Engineer: The target is the broad specificity phosphatase PhoE from Hyphomicrobiales.

Target sequence: MTIRLHLLCAASTPSMRFIGFPADEALDPPGRNSLTRLSGRLPRFDAVLRSPALSAAQTAEGLDLEAAPETSLRDCDFGRWSGRTFEEIQTQDAEALVQWISDPHAAPHGGESFADVHRRVGAWMEDLLARSGAILAITHPTIVRAAIAYAIGAGPDAFRRIDVAPLGRAVFSGVGGWTFRALVPAKATD

Starting binder: SETEERLEEIEAEVAALLKEGAKRAGPKAEKKLPVLEYAFSQGLIMADSDEEETIKMSLNGIKWLFRQMFGDNEDYKKIAALLDEYAKVRIS

Modelled complex:
């Protein structure tokens, strides 16, 4: 018995126009438009899960999918930096921002470090190995980066080496352990 | 392809200008370099879209951030021109 896991990044939100630390936001018009192009192009799934975030709920709705909330899929907690731009943080504490970029164990914002996210996502993926069939999980770029790092046996320091765009989809297979199989872009002509 | 090669060349040129421009601008700018390099990578991820408006907005966001952090100097002007070309290549 095998499990097939697809992690789909939620569609874009306004905070993605500015480099920063996203808060829980609704989709923006380009994000909504991208969902119409993706609709009908996903394979079938036996279950659909989602982050509790608004963007993930709206992504599921825009794809006409009934998705169950899963707290392990929630975005990284950026603490005091939530909703702020890189410029704002750099003005207030430039060394903290450099520390955060350089050290995956740092959480100068008071929320979750990337190491914390890597651990949370890895634990969820291990629990998921008891299941079978095809699962779609709608989540966030940081969560997908953690899942890829976990699946390939990389530690939390790999997060800067993995890039995932809105509506990017990471594909995994589970048979006694995880294999990362592909990162599928949102483009219509795969 | 030639399109993919040109995009990669622009990415490399911007990365090099960020490093050399930070050195020319002095120690304060050099401390910001890791932040700028991370922001550049994130902006390119967002620009990997089939939505023309999303491509334009993402690259303009990068330009705006670089101007705020570097100022409107010759290195910024070169970077901005390269990012404008990047957008044209991506959209065409």
């Amino acid at each position: 018995m095998t499990i097939r896991l697809h992690l789909l990044c939620a569609a874009s939100t306004p905070s993605m126009r500015f480099i920063g630390f996203p808060a829980d936001e609704a989709l923006d018009p380009p994000g909504r438009n991208s969902l119409t192009r993706l609709s009908g192009r996903l394979p079938r799934f036996d279950a659909v899960l989602r982050s509790p975030a608004l963007s993930a709920a709206q992504t599921a709705e825009g794809l006409d999918l009934e998705a169950a909330p899963e707290t392990s899929l929630r975005d990284c907690d950026f603490g005091r930096w939530s909703g702020r731009t890189f410029e704002e943080i750099q003005t207030q504490d430039a060394e903290a921002l450099v520390q955060w970029i350089s050290d995956p164990h740092a959480a100068p914002h008071g929320g979750e470090s990337f190491a914390d996210v890597h651990r949370r996502v890895g634990a969820w993926m291990e629990d998921l190995l008891a299941r079978s069939g095809a699962i779609l999980a709608i989540t966030h770029p940081t969560i997908v980066r953690a899942a890829i790092a976990y699946a390939i046996g990389a530690g939390p320091d790999a997060f800067r080496r993995i890039d995932v765009a809105p509506l990017g989809r990471a594909v995994f297979s589970g048979v006694g352990g995880w294999t990362f199989r592909a990162l599928v872009p949102a483009k219509a002509t795969d | 392809s030639e399109t993919e090669e040109r995009l990669e060349e622009i990415e490399a040129e911007v990365a090099a200008l960020l490093k050399e421009g930070a050195k020319r601008a002095g120690p304060k700018a050099e401390k910001k370099l890791p932040v700028l390099e991370y922001a550049f990578s994130q902006g390119l991820i967002m620009a990997d879209s089939d939505e023309e408006e999303t491509i334009k907005m993402s690259l303009n966001g990068i330009k705006w951030l670089f101007r705020q952090m570097f100022g409107d100097n010759e290195d910024y002007k070169k970077i901005a021109a390269l990012l404008d070309e990047y957008a044209k290549v991506r959209i065409s």

All structures and binding outcomes here are computed predictions, not measurements.

Would aspartate in place of the binder's Pro34, histidine in place of Ser41 and methionine in place of Gln42 make it better?

Analyst: Probably not; predicted binding is worse, so the start remains the baseline. All three sit in helix 2, where Ser41 hydrogen-bonds to target Asp163. The variant cannot be placed reliably, leaving the cause open.

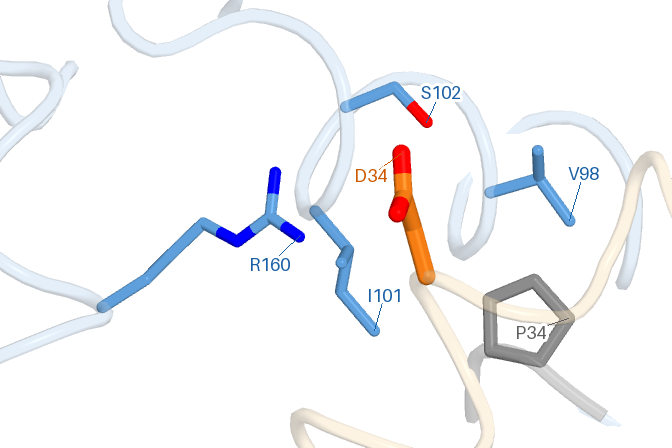
Aspartate in place of Pro34 near target Val98 and Ile101, with the old side chain gray, the new orange and target residues blue. Dashes in these pictures mark polar contacts in a single prediction; the text counts only contacts that most of the models share.

Engineer: What's the binding outcome of serine in place of Lys32?

Analyst: A large predicted improvement, making this the baseline. The helix 2 lysine only grazes target Gln90, whereas serine hydrogen-bonds to it. Binder Gln42, Met57 and Leu65 gain packing while Ala39 loses some, so the shorter side chain may let the helices settle better.

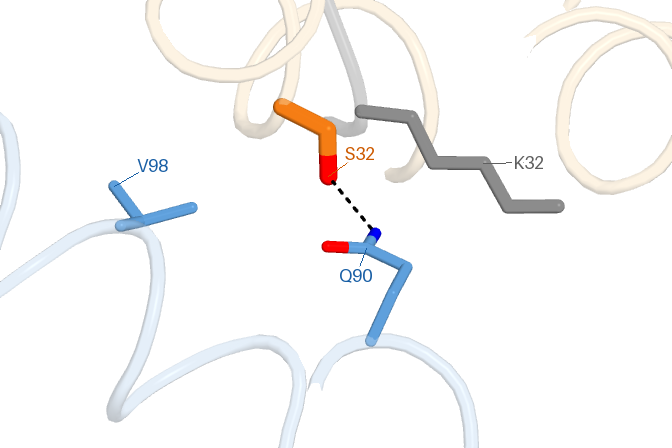
Serine in place of Lys32, with target Gln90 and Val98.

Engineer: Would isoleucine in place of Tyr38, alanine in place of Gly43 and serine in place of Thr54 help or hurt?

Analyst: Hurt, by prediction; the baseline stays. In helix 2, isoleucine keeps tyrosine's packing against target Phe86 and Ile101 but loses Trp100 and the hydrogen bond to Arg145. That may outweigh serine's new hydrogen bonds from helix 3 to target Arg17. Alanine makes no lasting contact.

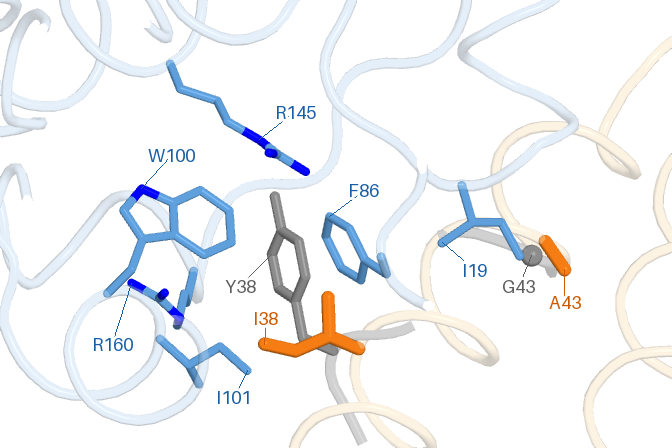
Isoleucine in place of Tyr38 and alanine in place of Gly43, with target Ile19, Trp100 and Arg145.

Engineer: Might glycine in place of Tyr38, with proline in place of Glu51, weaken binding?

Analyst: Yes, far poorer binding is expected, and neither is kept. No reliable arrangement emerges. Glycine removes the aromatic ring and may loosen helix 2, while proline could distort the loop that meets target Pro30.

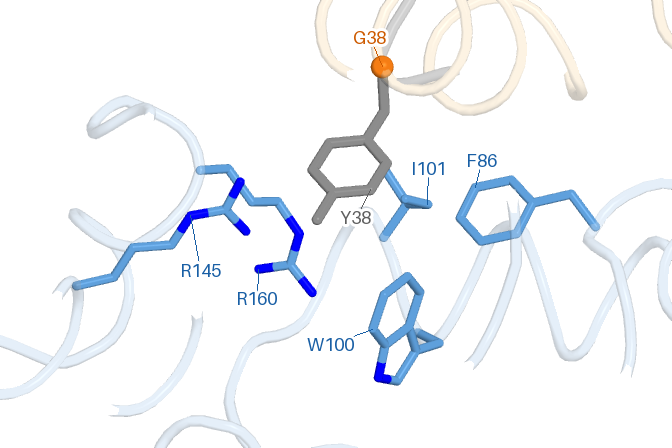
Glycine in place of Tyr38, overlaid on the earlier pose, with target Phe86, Trp100 and Arg145.

Engineer: Would binding be better or worse with valine in place of Pro34, phenylalanine in place of Glu51 and serine in place of Thr54?

Analyst: Neither; similar binding is predicted, so the baseline holds. Valine rests against target Ile101, position 51 switches from target Pro30 to Arg37, and position 54 from target Arg17 to Pro30. These exchanges may cancel out.

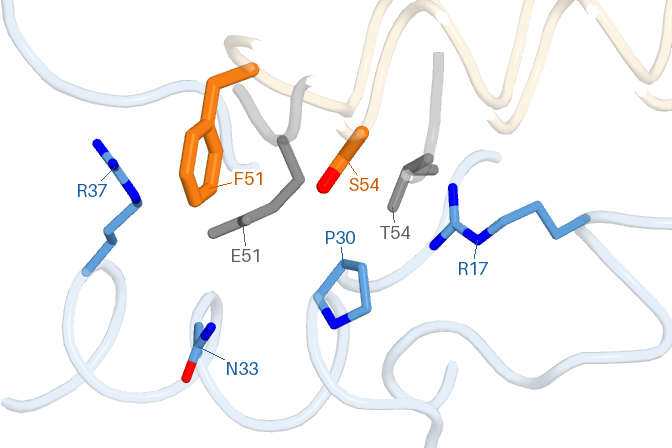
Phenylalanine in place of Glu51 and serine in place of Thr54, with target Arg17, Pro30 and Arg37.

Engineer: Would alanine in place of Gln42 make the binder better?

Analyst: Probably not; it is modelled as worse and dropped. Alanine still meets target Ile19 from helix 2, but cannot make glutamine's hydrogen bond to target Arg145, suggesting that the amide matters.

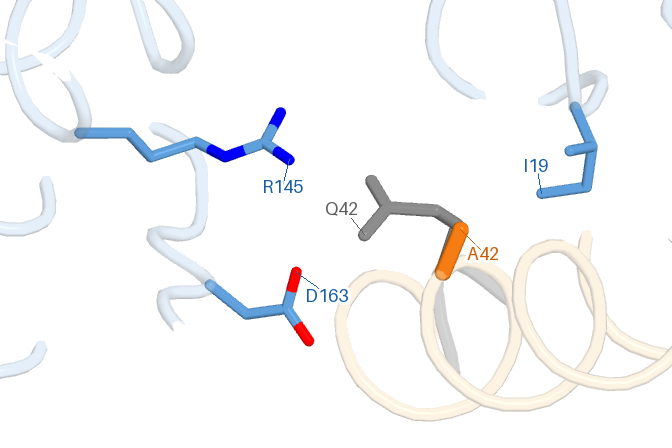
Alanine in place of Gln42, with target Ile19 and Arg145.

Engineer: What's the outcome of isoleucine in place of Met69?

Analyst: A predicted improvement, carried forward. Methionine in helix 3 only brushes target Gln90, while isoleucine sits against it, perhaps because a stiffer, branched chain fits better. Binder Asp50 also gains contact with target Arg37.

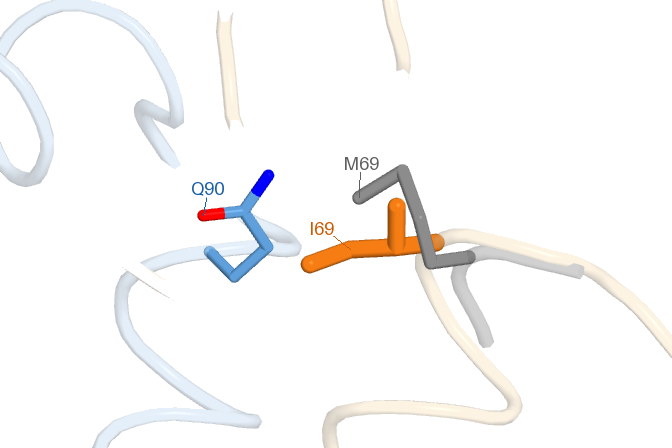
Isoleucine in place of Met69, with target Gln90.

Engineer: Would glutamate in place of Lys31 and proline in place of Asp48 help or hurt?

Analyst: They are predicted to hurt badly, so both are dropped. Proline meets target Pro166 but forfeits this loop position's salt bridge to target Lys187, a plausible cause. Position 31 hardly reaches the target either way, though its charge reversal could contribute.

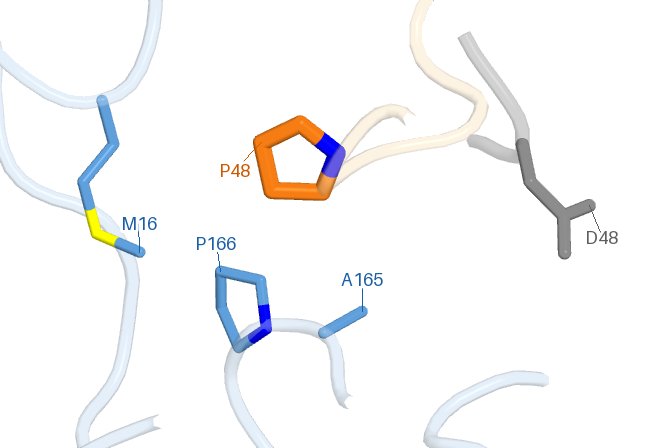
Proline in place of Asp48, with the old binder overlaid on the new pose, near target Met16 and Pro166.

Engineer: Might serine in place of Val35 weaken binding?

Analyst: Yes, poorer binding is expected, so valine stays. From helix 2 it covers target Leu97, Val98 and Ile101. Small, polar serine retains only Leu97, apparently a poor match for this hydrophobic patch.

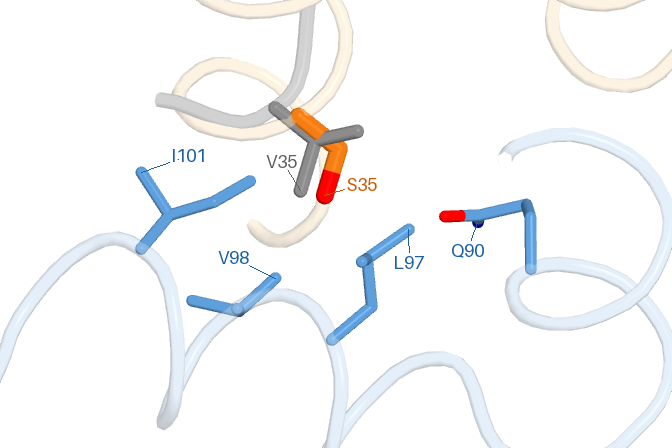
Serine in place of Val35, with target Leu97, Val98 and Ile101.

Engineer: Is binding better or worse with leucine in place of Ala39, phenylalanine in place of Gly43 and glutamine in place of Ser58?

Analyst: Far worse, by prediction; none is kept. Leucine and glutamine reach target Ile19, while phenylalanine scarcely does. Position 58 in helix 3 swaps its backbone hydrogen bond with target Arg17 for a bond to Met16, and binder Ser32 and Tyr38 lose their hydrogen bonds. The added bulk may unseat the helices.

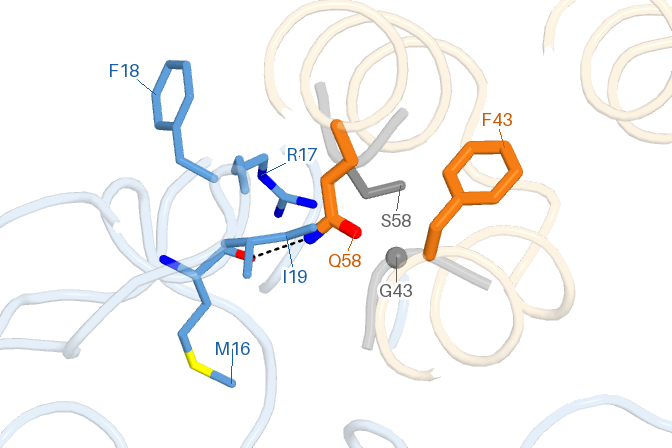
Glutamine in place of Ser58 and phenylalanine in place of Gly43, with target Met16, Arg17 and Ile19.

Engineer: Would arginine in place of both Ser41 and Trp64 make the binder better?

Analyst: Probably, yes; predicted binding improves, and this becomes the baseline. Arg41 turns a hydrogen bond with target Asp163 into a salt bridge and bonds to target Arg160's backbone. In helix 3, Arg64 gives up target Phe18 but forms a salt bridge with Glu87. Both complement acidic residues, though this step cannot separate their contributions.

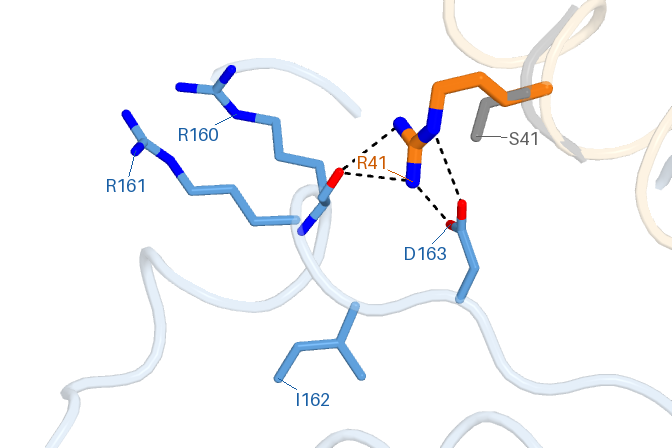
Arginine in place of Ser41, with target Arg160 and Asp163.

Engineer: What's the outcome of valine in place of Thr54?

Analyst: No meaningful shift is predicted, so threonine stays. Losing the hydroxyl costs a hydrogen bond to target Arg17, perhaps offset by new packing against target Pro30.

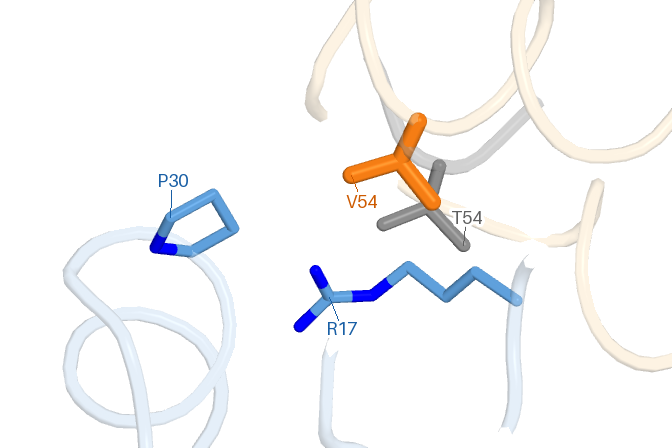
Valine in place of Thr54, with target Arg17 and Pro30.

Engineer: Would glutamine in place of Tyr38 help or hurt?

Analyst: Hurt, the prediction says, so tyrosine stays. Glutamine retains target Phe86 and Ile101 but loses Trp100, Phe159 and the Arg145 hydrogen bond. This lone substitution suggests the pocket suits a broad ring with a polar tip.

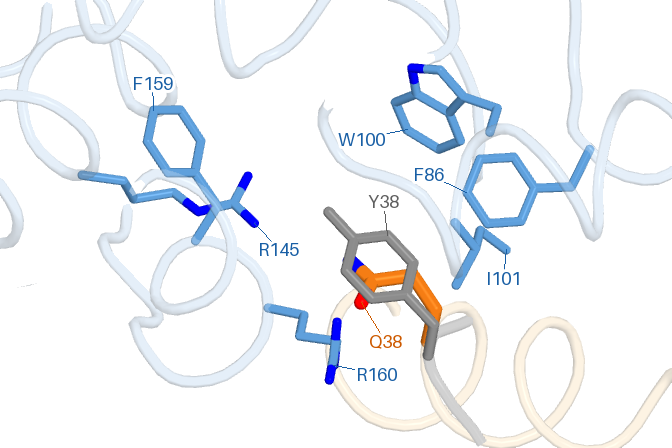
Glutamine in place of Tyr38, with target Trp100, Arg145 and Phe159.

Engineer: Might aspartate in place of both Glu51 and Met57, with alanine in place of Gly61, weaken binding?

Analyst: No; better binding is expected, and all three join the baseline. In helix 3, Asp57 keeps methionine's packing and adds a salt bridge to target Arg17, while Ala61's methyl meets target Phe18 and Ile19. Together they may outweigh position 51's lost salt bridge to target Arg37 and binder Ser32's lost hydrogen bond.

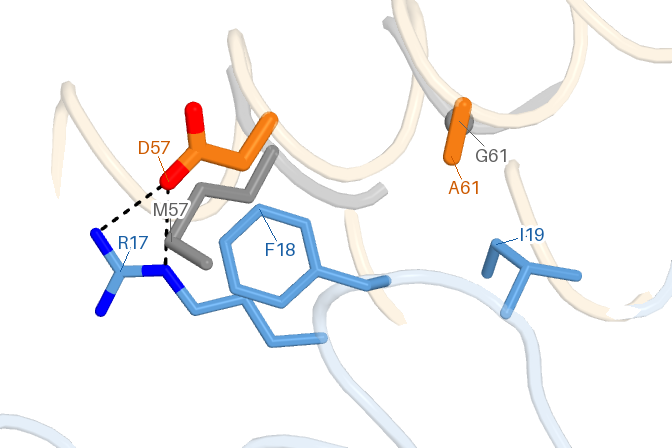
Aspartate in place of Met57 and alanine in place of Gly61, with target Arg17, Phe18 and Ile19.

Engineer: Is binding better or worse with valine in place of both Ile45 and Thr54, and leucine in place of Gln68?

Analyst: Neither; it is modelled as similar, leaving the baseline unchanged. Val45 in helix 2 preserves contact with target Asp163 and Ala165. Val54 settles against target Arg17 and Pro30, and Leu68 against target Gln90 and Thr91, but packing lost elsewhere may offset this.

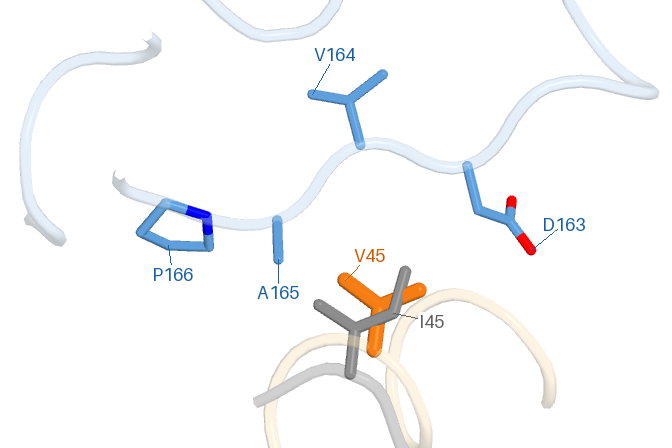
Valine in place of Ile45, with target Asp163 and Ala165.

Engineer: Would glycine in place of Lys31 and tryptophan in place of Ile62 make the binder better?

Analyst: Probably not; the prediction is worse, and neither is kept. Tryptophan meets target Ile19 as isoleucine does, but binder Gln42 loses its hold on target Ile19 and Arg145. The large ring on helix 3 may crowd it, or glycine may destabilize helix 2.

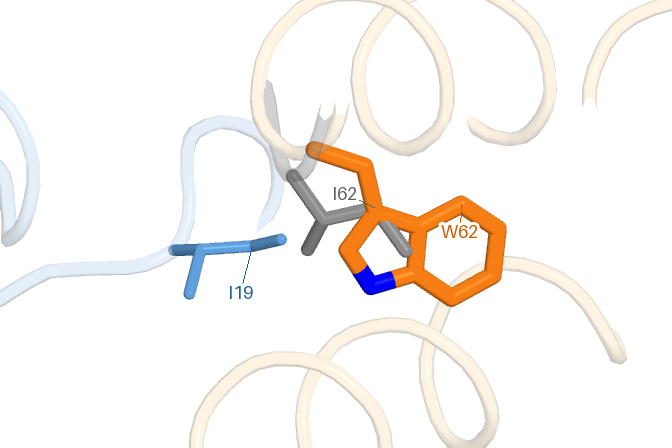
Tryptophan in place of Ile62, with target Ile19.

Engineer: What's the outcome of lysine in place of Val35, leucine in place of Asp50 and isoleucine in place of Leu65?

Analyst: A predicted reduction, so the baseline stands. Lysine adds hydrogen bonds to target Gln90 and Ala94, and isoleucine trades target Gln90 for Ile19. However, loop position 50 loses its salt bridge to target Lys187, and binder Tyr38 its bond to target Arg145. Those losses, or placing a charge against a hydrophobic patch, may be responsible.

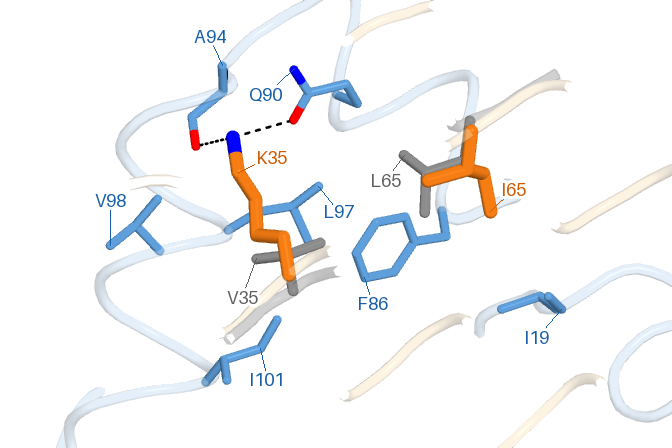
Lysine in place of Val35 and isoleucine in place of Leu65, with target Ile19, Phe86, Gln90 and Leu97.

Engineer: Which design is best overall?

Analyst: The current baseline, predicted to bind far better than the start. It carries Ser32, Arg41, Asp51, Asp57, Ala61, Arg64 and Ile69.

Final sequence: SETEERLEEIEAEVAALLKEGAKRAGPKAEKSLPVLEYAFRQGLIMADSDDEETIKDSLNAIKRLFRQIFGDNEDYKKIAALLDEYAKVRIS

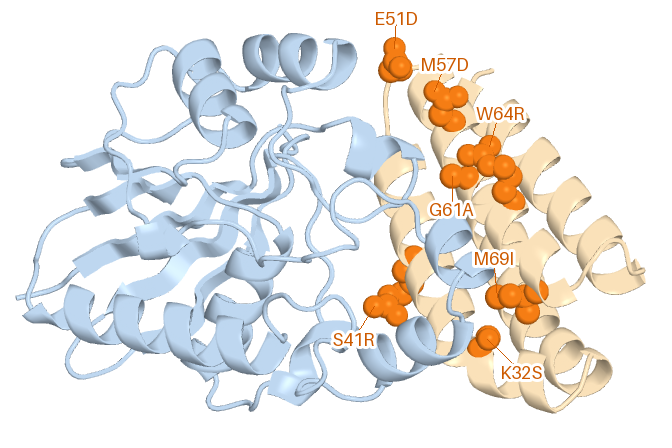
The final complex, with the target pale blue, the binder pale orange and side chains that differ from the start as orange spheres.

Engineer: What does this target want from a binder?

Analyst: On helix 2, the predictions favor hydrophobic Val35 and aromatic Tyr38 against the patch around target Ile101, with Tyr38 and Gln42 hydrogen-bonding to target Arg145. Near target Gln90, they favor small Ser32 and branched Ile69. Single substitutions support each choice.

Combined steps suggest matching charges: binder Arg41 and Arg64 facing target Asp163 and Glu87, binder Asp57 facing target Arg17, and binder Asp48 and Asp50 facing target Lys187. Near target Ile19, they favor modest side chains such as Ala61 and Ile62. The predictions argue against crowding that region, removing the loop's acids at 48 and 50, or making position 35 polar, even when doing so adds contacts.